Interviewer: What chemical problem does this site pose?

Designer: The target, a helix-turn-helix transcriptional regulator from Sphingobacterium, presents a long, mostly helical surface where greasy side chains lie among charged ones. A binder has to cover the former without stranding the latter. The structures and the effects on binding all come from computer prediction, unconfirmed by experiment.

Interviewer: The target sequence is MDKSDNRQNPNSWHIGEVIRNLVKEKEITTDVLAAYLEISDEGLEEIYQSHSIDIKKLIKISELLNYNLFIYYLDNKIIGDLFENQMNVLDPQIKNLILNLETKNEELARLKILTEAQRKVIELYETKAYLHTDNQKK

The starting binder, a 65-residue minibinder, is SRLRRAARRALRRARRISSTRRGRFATLYLGLALRRRLRESDDESDEDREVVRRAIRSMWRLAAS

Backbone model:
Amino acid sequence: MDKSDNRQNPNSWHIGEVIRNLVKEKEITTDVLAAYLEISDEGLEEIYQSHSIDIKKLIKISELLNYNLFIYYLDNKIIGDLFENQMNVLDPQIKNLILNLETKNEELARLKILTEAQRKVIELYETKAYLHTDNQKK
Amino acid sequence: SRLRRAARRALRRARRISSTRRGRFATLYLGLALRRRLRESDDESDEDREVVRRAIRSMWRLAAS
Repeated sequence: MDKSDNRQNPNSWHIGEVIRNLVKEKEITTDVLAAYLEISDEGLEEIYQSHSIDIKKLIKISELLNYNLFIYYLDNKIIGDLFENQMNVLDPQIKNLILNLETKNEELARLKILTEAQRKVIELYETKAYLHTDNQKK
Repeated sequence: SRLRRAARRALRRARRISSTRRGRFATLYLGLALRRRLRESDDESDEDREVVRRAIRSMWRLAAS
């Protein structure tokens, strides 16, 4: 029993279903995708139903969707371990990048608070001007 | 567990920064760092390990978007 499970597809993701869902989410018509890939509608459905895909097609689909479909392959042990090793080489640069991004997010949060306060001041001036007009009717 | 808490923290950081291209690249790093911790962990329950795996996959989705 357990040996038959070992012979099943080891991938924990269905790349065809990922693509199908992304195409729906990004509201790309099947006609546009099929034309971009230079395939028939039937060829596109075959892609949607498959757990595997030609790399050239995966690149073209990723380009059209502006979405890196290769990232799902990080769930593969070998690919994931290789990327970990590569990222370890870049560790100081990426840690600095994260710190800079978080600092900018904190500044944006402070600016949003300031902008909201400025908006409330504008609202108060508009209310004051309205009330001043009403008082002059007396 | 500590690893489960680290996963939640990493995912929160990733969500805050993943709106930009540079942030999506950094999200990839955070996911890989968490993946490394999961691989090196011996003490975590199967339930906690699965929560961490789901967090890593959520980070893949953010990084790819």

What happens with Y29F, L32Y, M59L and A64S in the binder?

Designer: Y29 lies against target M87, I94, K95 and I98 and hydrogen-bonds to D91. L32 touches target L74, F83, E84 and M87, A64 meets Y67, N68 and I71, and M59 has no steady partner. The variant is inferior by the score, with no reliable placement. Phenylalanine cannot hydrogen-bond to D91, which may contribute.

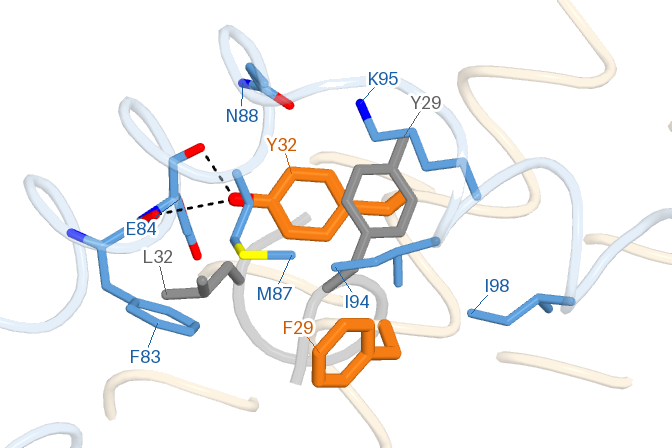
Y29F and L32Y near target F83, M87 and I94, with old side chains gray, new ones orange and the target blue. Dashes in these pictures mark polar contacts in a single prediction; only those that persist from model to model count as bonds in the text.

Interviewer: What about I17R, L28Y, R57K and A63I?

Designer: I17 touches target L101, L28 touches I71, L74 and M87, R57 bonds to S12 and D75, and A63 grazes I71. Predicted binding is weaker, and the pose is uncertain. Arginine at 17 may suit a greasy neighbor poorly.

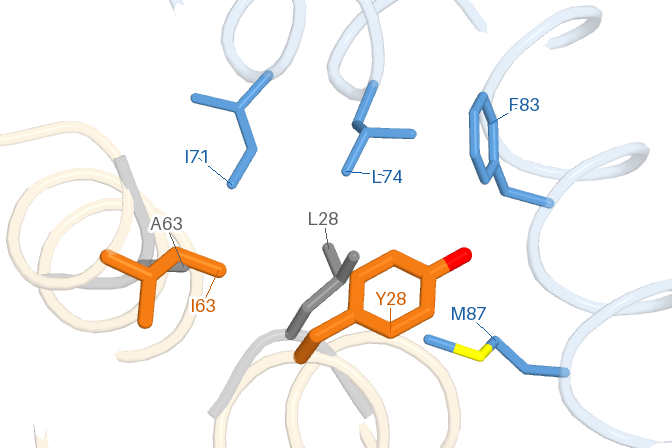
L28Y and A63I, laid onto the earlier pose, near target I71, L74, F83 and M87.

Interviewer: And R16E, G23P, F25M and L28A?

Designer: R16 makes a backbone hydrogen bond with target N105, G23 brushes L101, F25 covers M87 and I94, and L28 sits as before. This set is expected to hurt. No dependable complex emerges, perhaps because proline strains the binder's second helix.

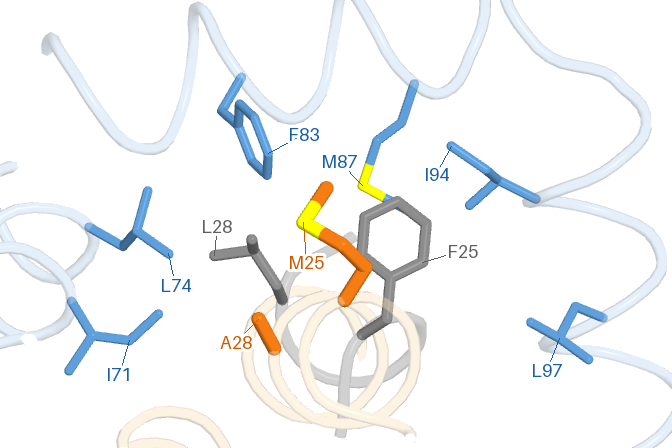
L28A and F25M near target I71, L74, M87 and I94.

Interviewer: How do Y29W and A33K fare?

Designer: Y29 spans the target from M87 to I98, while A33, a turn away, lacks a steady contact. Predicted binding is far stronger, making this the best design so far. W29 keeps the tyrosine's partners, including the hydrogen bond to target D91. K33 adds a salt bridge to D91 and a hydrogen bond to N88, although binder R39 now approaches the like-charged target K77. The broader ring and the new charge pair could both contribute.

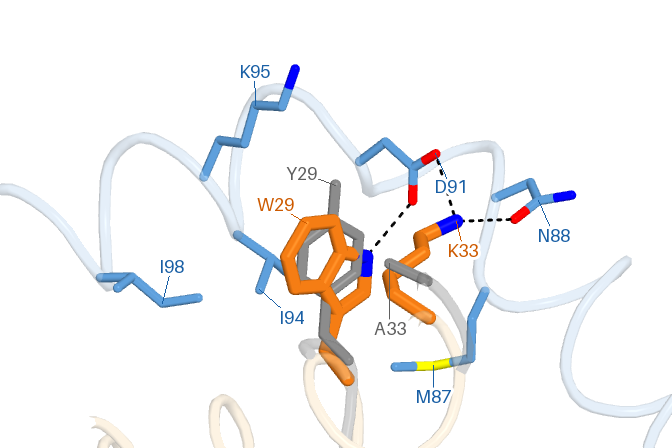
Y29W and A33K near target M87, N88, D91 and I94.

Interviewer: From there, what do G23K, F25Y, K33E and R53N do?

Designer: G23 skims target L101, F25 rests on M87 and I94, K33 holds N88 and D91, and R53 has no regular partner. The variant is far inferior by the score and finds no clear pose. Glutamate at 33 would face the acidic D91, so repulsion is a plausible cause.

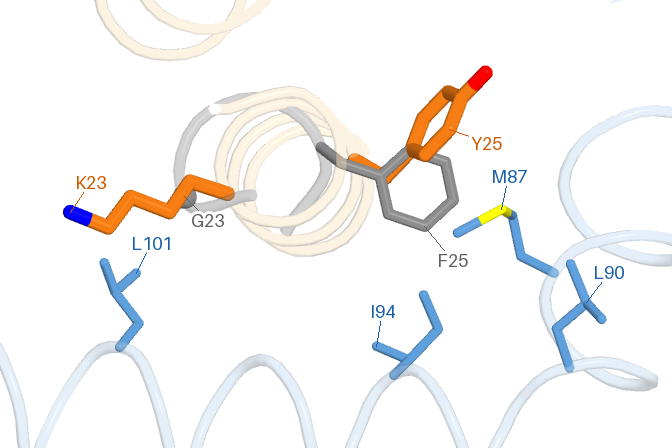
F25Y and G23K near target M87, L90, I94 and L101.

Interviewer: Suppose the mutations are W29Y and W60L.

Designer: W29 covers the patch around target I94. W60, in the binder's third helix, lies on target I71 and L74 and hydrogen-bonds to D75. The pair is predicted to impair binding. Y29 keeps target D91 but loses K95, and L60 shifts to target W13. Binder R57 and R39 lose salt bridges to D75 and E84, suggesting a wider loosening.

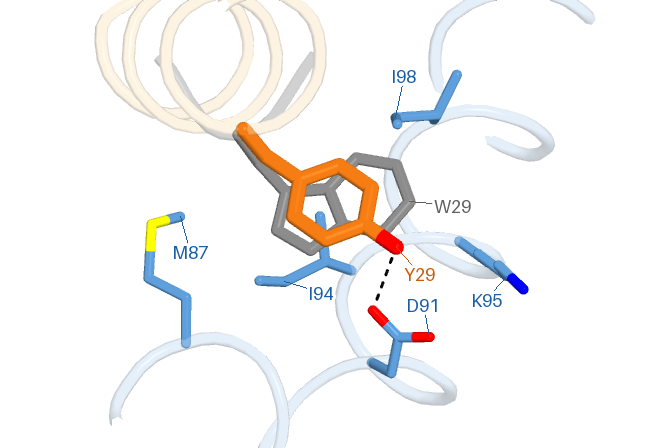
W29Y near target M87, D91, I94, K95 and I98.

Interviewer: What about L32F with S65Q?

Designer: In the current model L32 touches target F83 and M87, and the terminal S65 touches Y67. These mutations are expected to help, and both carry forward. F32 reaches target L74, G80 and E84 as well, while Q65 stays on Y67. Binder F25 gains target L90, and binder L28 trades I71 and F83 for M87. The ring probably fills this hollow better, though it isn't tested alone.

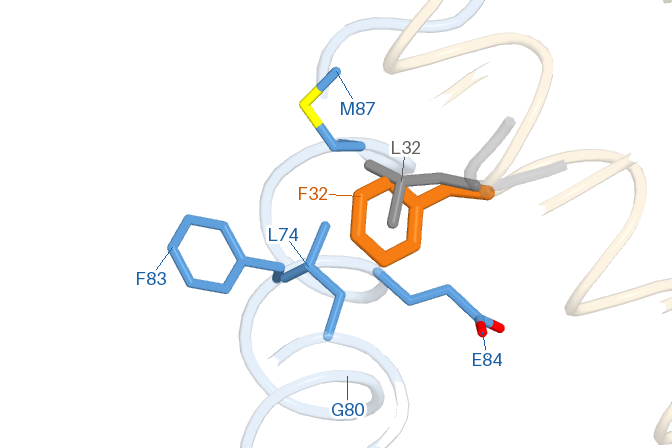
L32F among target L74, G80, F83, E84 and M87.

Interviewer: And R13M, R35V, R57I and R61T?

Designer: R13 pairs with target E102, R35 with D81 and E84, and R57 with D75, while R61 leans on Y72. Predicted binding is much weaker, with no trustworthy pose. Stripping positive charge from opposite these acids is the likely cost.

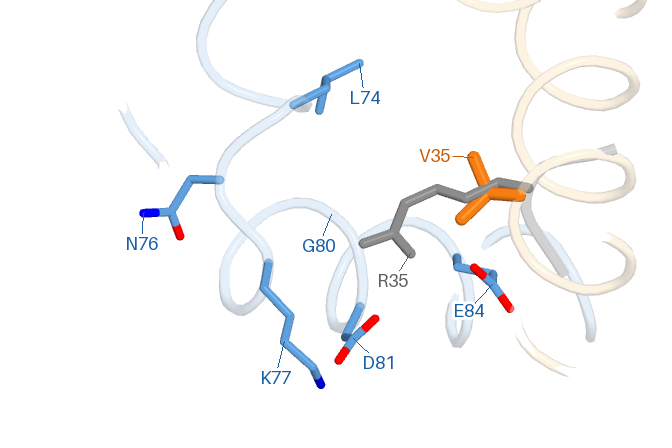
R35V, laid onto the earlier pose, near target G80, D81 and E84.

Interviewer: How about F32N and R39G?

Designer: F32 fills the hollow by target F83, and R39 bridges to D81 and E84. By the score, this is greatly inferior. The binder has no settled position, plausibly because asparagine offers little greasy surface and glycine gives up both charge and helix stability.

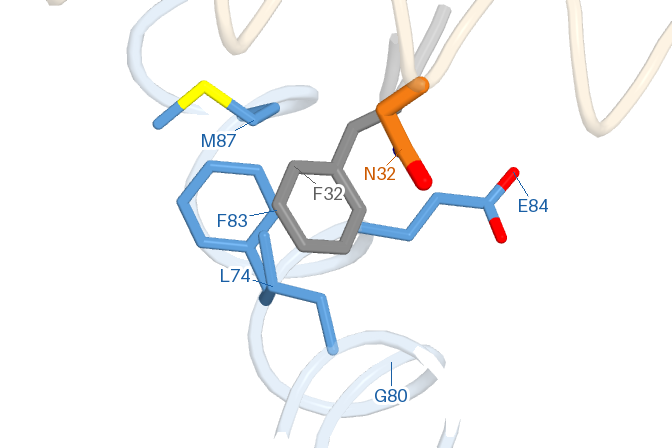
F32N near target L74, G80, F83, E84 and M87.

Interviewer: What comes of R13Q, R57Y, A64R and Q65A?

Designer: R13 and R57 pair with target E102 and D75. A64 nestles against target Y67, N68 and I71, with a backbone hydrogen bond to N68, and Q65 touches Y67. The set is expected to hurt badly, and the docking is unresolved. Salt bridges are forfeited, and arginine may crowd the alanine's spot.

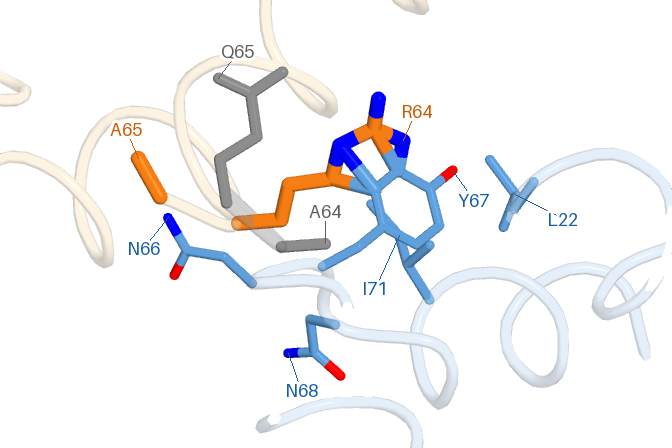
A64R and Q65A near target Y67, N68 and I71.

Interviewer: And R13L with A64D?

Designer: R13 again starts paired with target E102, and A64 tucked against Y67, N68 and I71. Predicted binding is far weaker, without a credible pose. Leucine cannot pair with E102, and aspartate may be costly to bury.

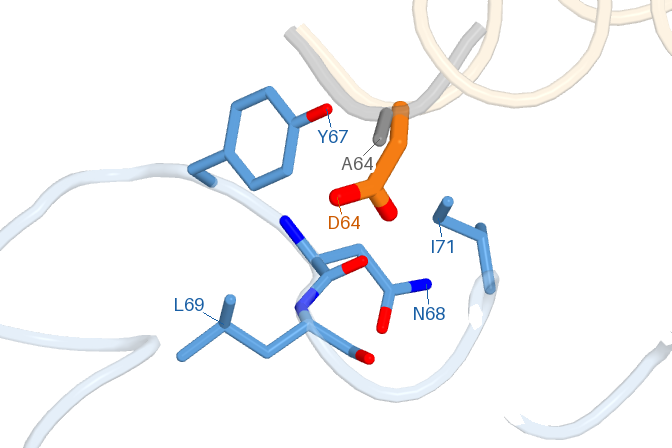
A64D, laid onto the earlier pose, near target Y67, N68 and I71.

Interviewer: What do R13H and L28V do?

Designer: R13 holds target E102, and L28 touches M87. They are predicted to impair binding severely. H13 has no steady partner, and V28 only skims target I71 and M87. Binder R16, I17 and R22 also let go of target N105, L101 and L97. That suggests R13 anchors this end, although it never changes alone.

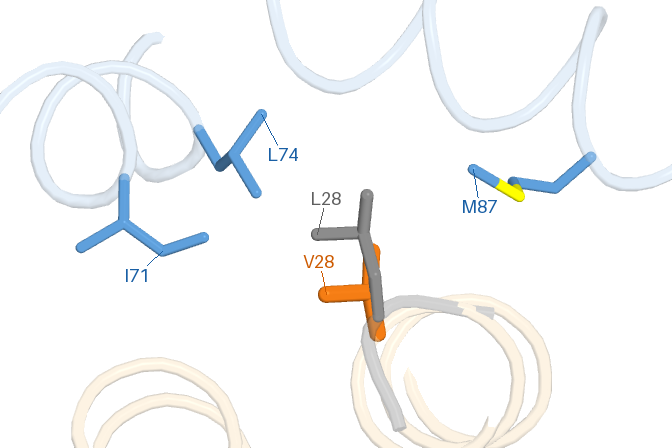
L28V near target I71, L74 and M87.

Interviewer: How do L30F and R39F compare?

Designer: L30 rests on target I98, and R39 bridges to D81 and E84. The variant is far inferior by the score, and its placement is doubtful. A phenyl ring at 39 presumably leaves those acids short of a counter-charge.

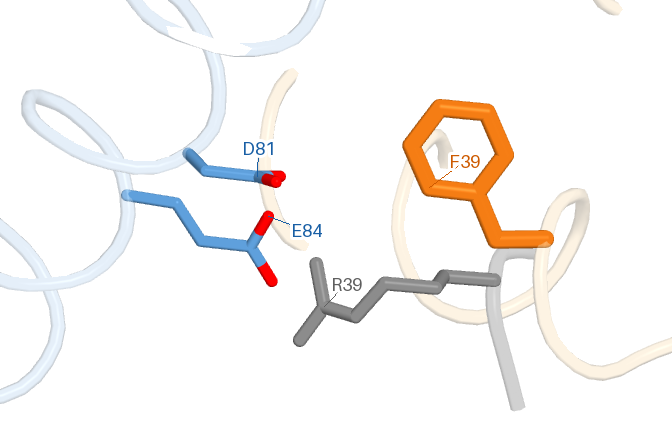
R39F near target D81 and E84.

Interviewer: And I17M with R39N?

Designer: I17 lies against target I98 and L101, and R39 has the same acidic partners. This pair is expected to hurt greatly. M17 keeps only I98, and N39 makes no lasting contact. As with glycine and phenylalanine, the missing charge at 39 may matter, alongside the poorer packing.

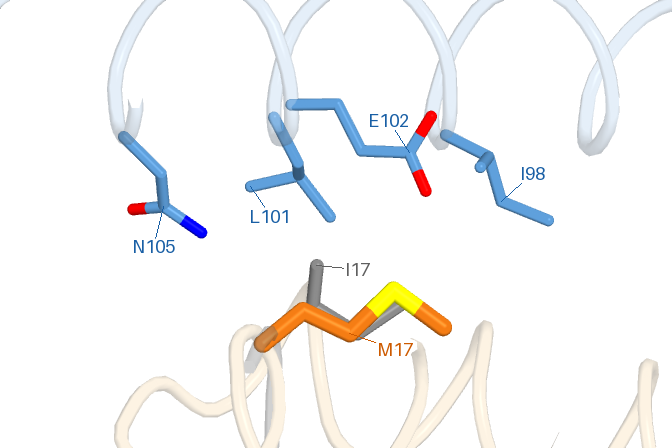
I17M near target I98 and L101.

Interviewer: What about R16S, L34V, V52A and W60R?

Designer: R16 has its backbone bond with target N105, L34 and V52 make no steady contact, and W60 now just lies on I71 and L74. Predicted binding is stronger, and all four enter the best design so far. S16 keeps the backbone bond, and V34 and A52 remain unengaged. R60 still covers target I71 and L74 and forms a salt bridge with D75, which binder R57 releases. Arginine's greasy stem and charged tip seem to suit this spot, but the credit can't be separated.

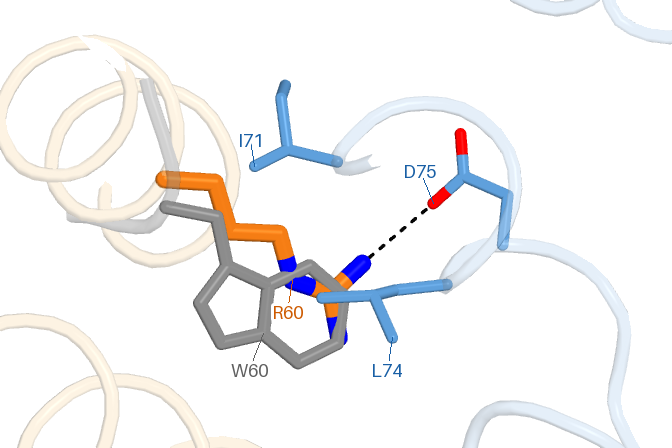
W60R near target I71, L74 and D75.

Interviewer: Then S16E, F25L, A26W and F32A?

Designer: S16 bonds to target N105, F25 covers M87, L90 and I94, A26 touches I98, and F32 fills its hollow. The set is predicted to impair binding sharply, leaving no convincing pose. Alanine probably empties the hollow, and tryptophan may not fit at 26.

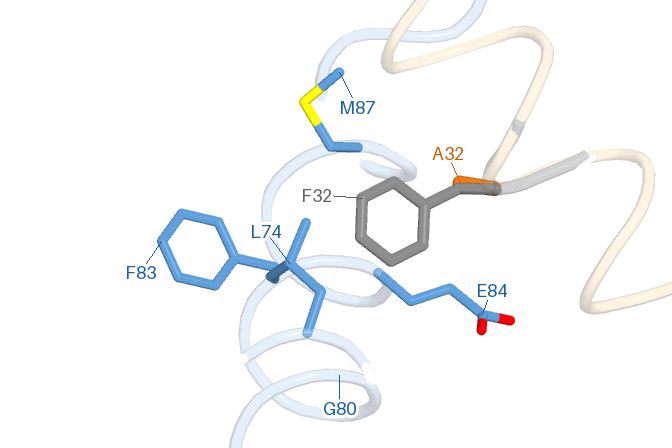
F32A, laid onto the earlier pose, near target L74, F83 and M87.

Interviewer: What happens with F25V and W29Y?

Designer: The two rings share target M87 and I94, and W29 also hydrogen-bonds to D91. Predicted binding is essentially unchanged, so neither mutation is kept. Y29 retains all the tryptophan's partners, but V25 merely grazes target M87, and binder F32 and K33 lose M87 and N88. The contacts don't explain why these losses are tolerated.

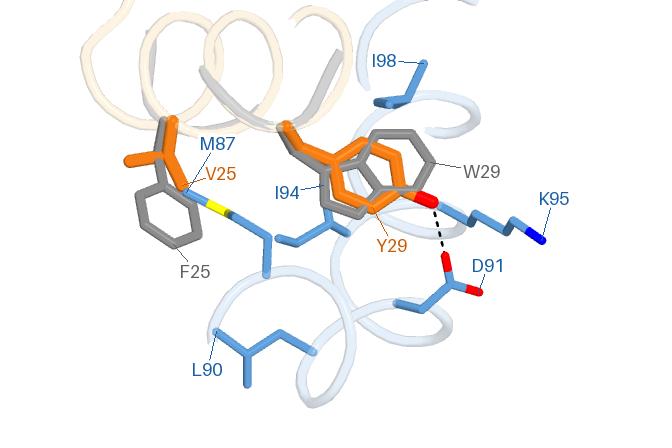
W29Y and F25V near target M87, L90, D91 and I94.

Interviewer: And S16P with R60E?

Designer: S16 has the backbone bond with target N105, and R60 lies across I71 and L74, paired with D75. The variant is much inferior by the score, with no firm pose. Glutamate would probably repel D75, and proline may distort the binder's first helix.

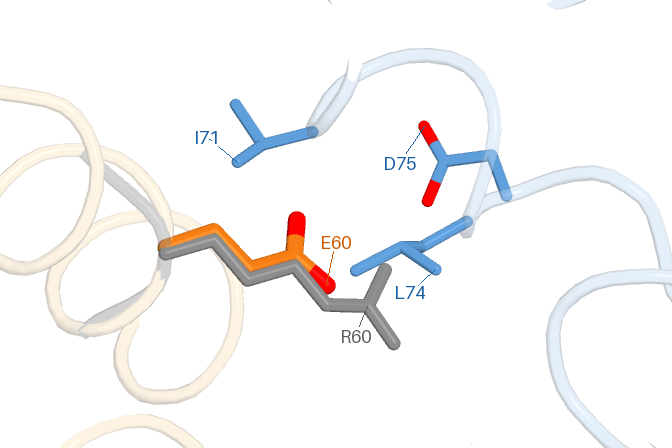
R60E, laid onto the earlier pose, near target I71, L74 and D75.

Interviewer: Which design is best overall?

Designer: The one carrying R16S, Y29W, L32F, A33K, L34V, V52A, W60R and S65Q. It is far superior to the start by the score, and its modelled interface is confident.

Its sequence is SRLRRAARRALRRARSISSTRRGRFATLWLGFKVRRRLRESDDESDEDREVARRAIRSMRRLAAQ

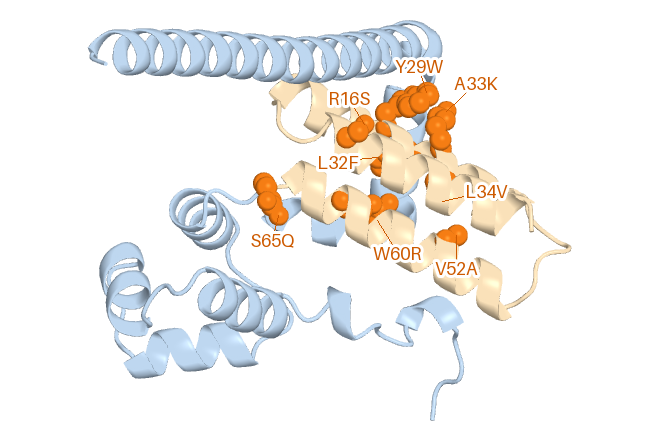
The final complex, with the target pale blue, the binder pale orange and the side chains that differ from the start as orange spheres.

Interviewer: So what does this target want from a binder?

Designer: The predictions favor a greasy center edged with positive charge. At binder 29 they favor an aromatic that covers target M87, I94 and I98 and hydrogen-bonds to D91, whether tryptophan or tyrosine. At 32 they favor phenylalanine beside target F83. Binder I17, A26 and L30 extend the packing around target I98, and a small A64 fits against Y67 and N68, while position 25 appears more forgiving.

Around that center, binder R13 meets target E102, K33 meets D91, R35 and R39 face the D81 and E84 patch, and R60 meets D75. The predictions disfavor neutralizing or reversing these charges, putting small or polar residues at 32, and placing proline in the helices. Since every variant combines mutations, each single preference remains an inference.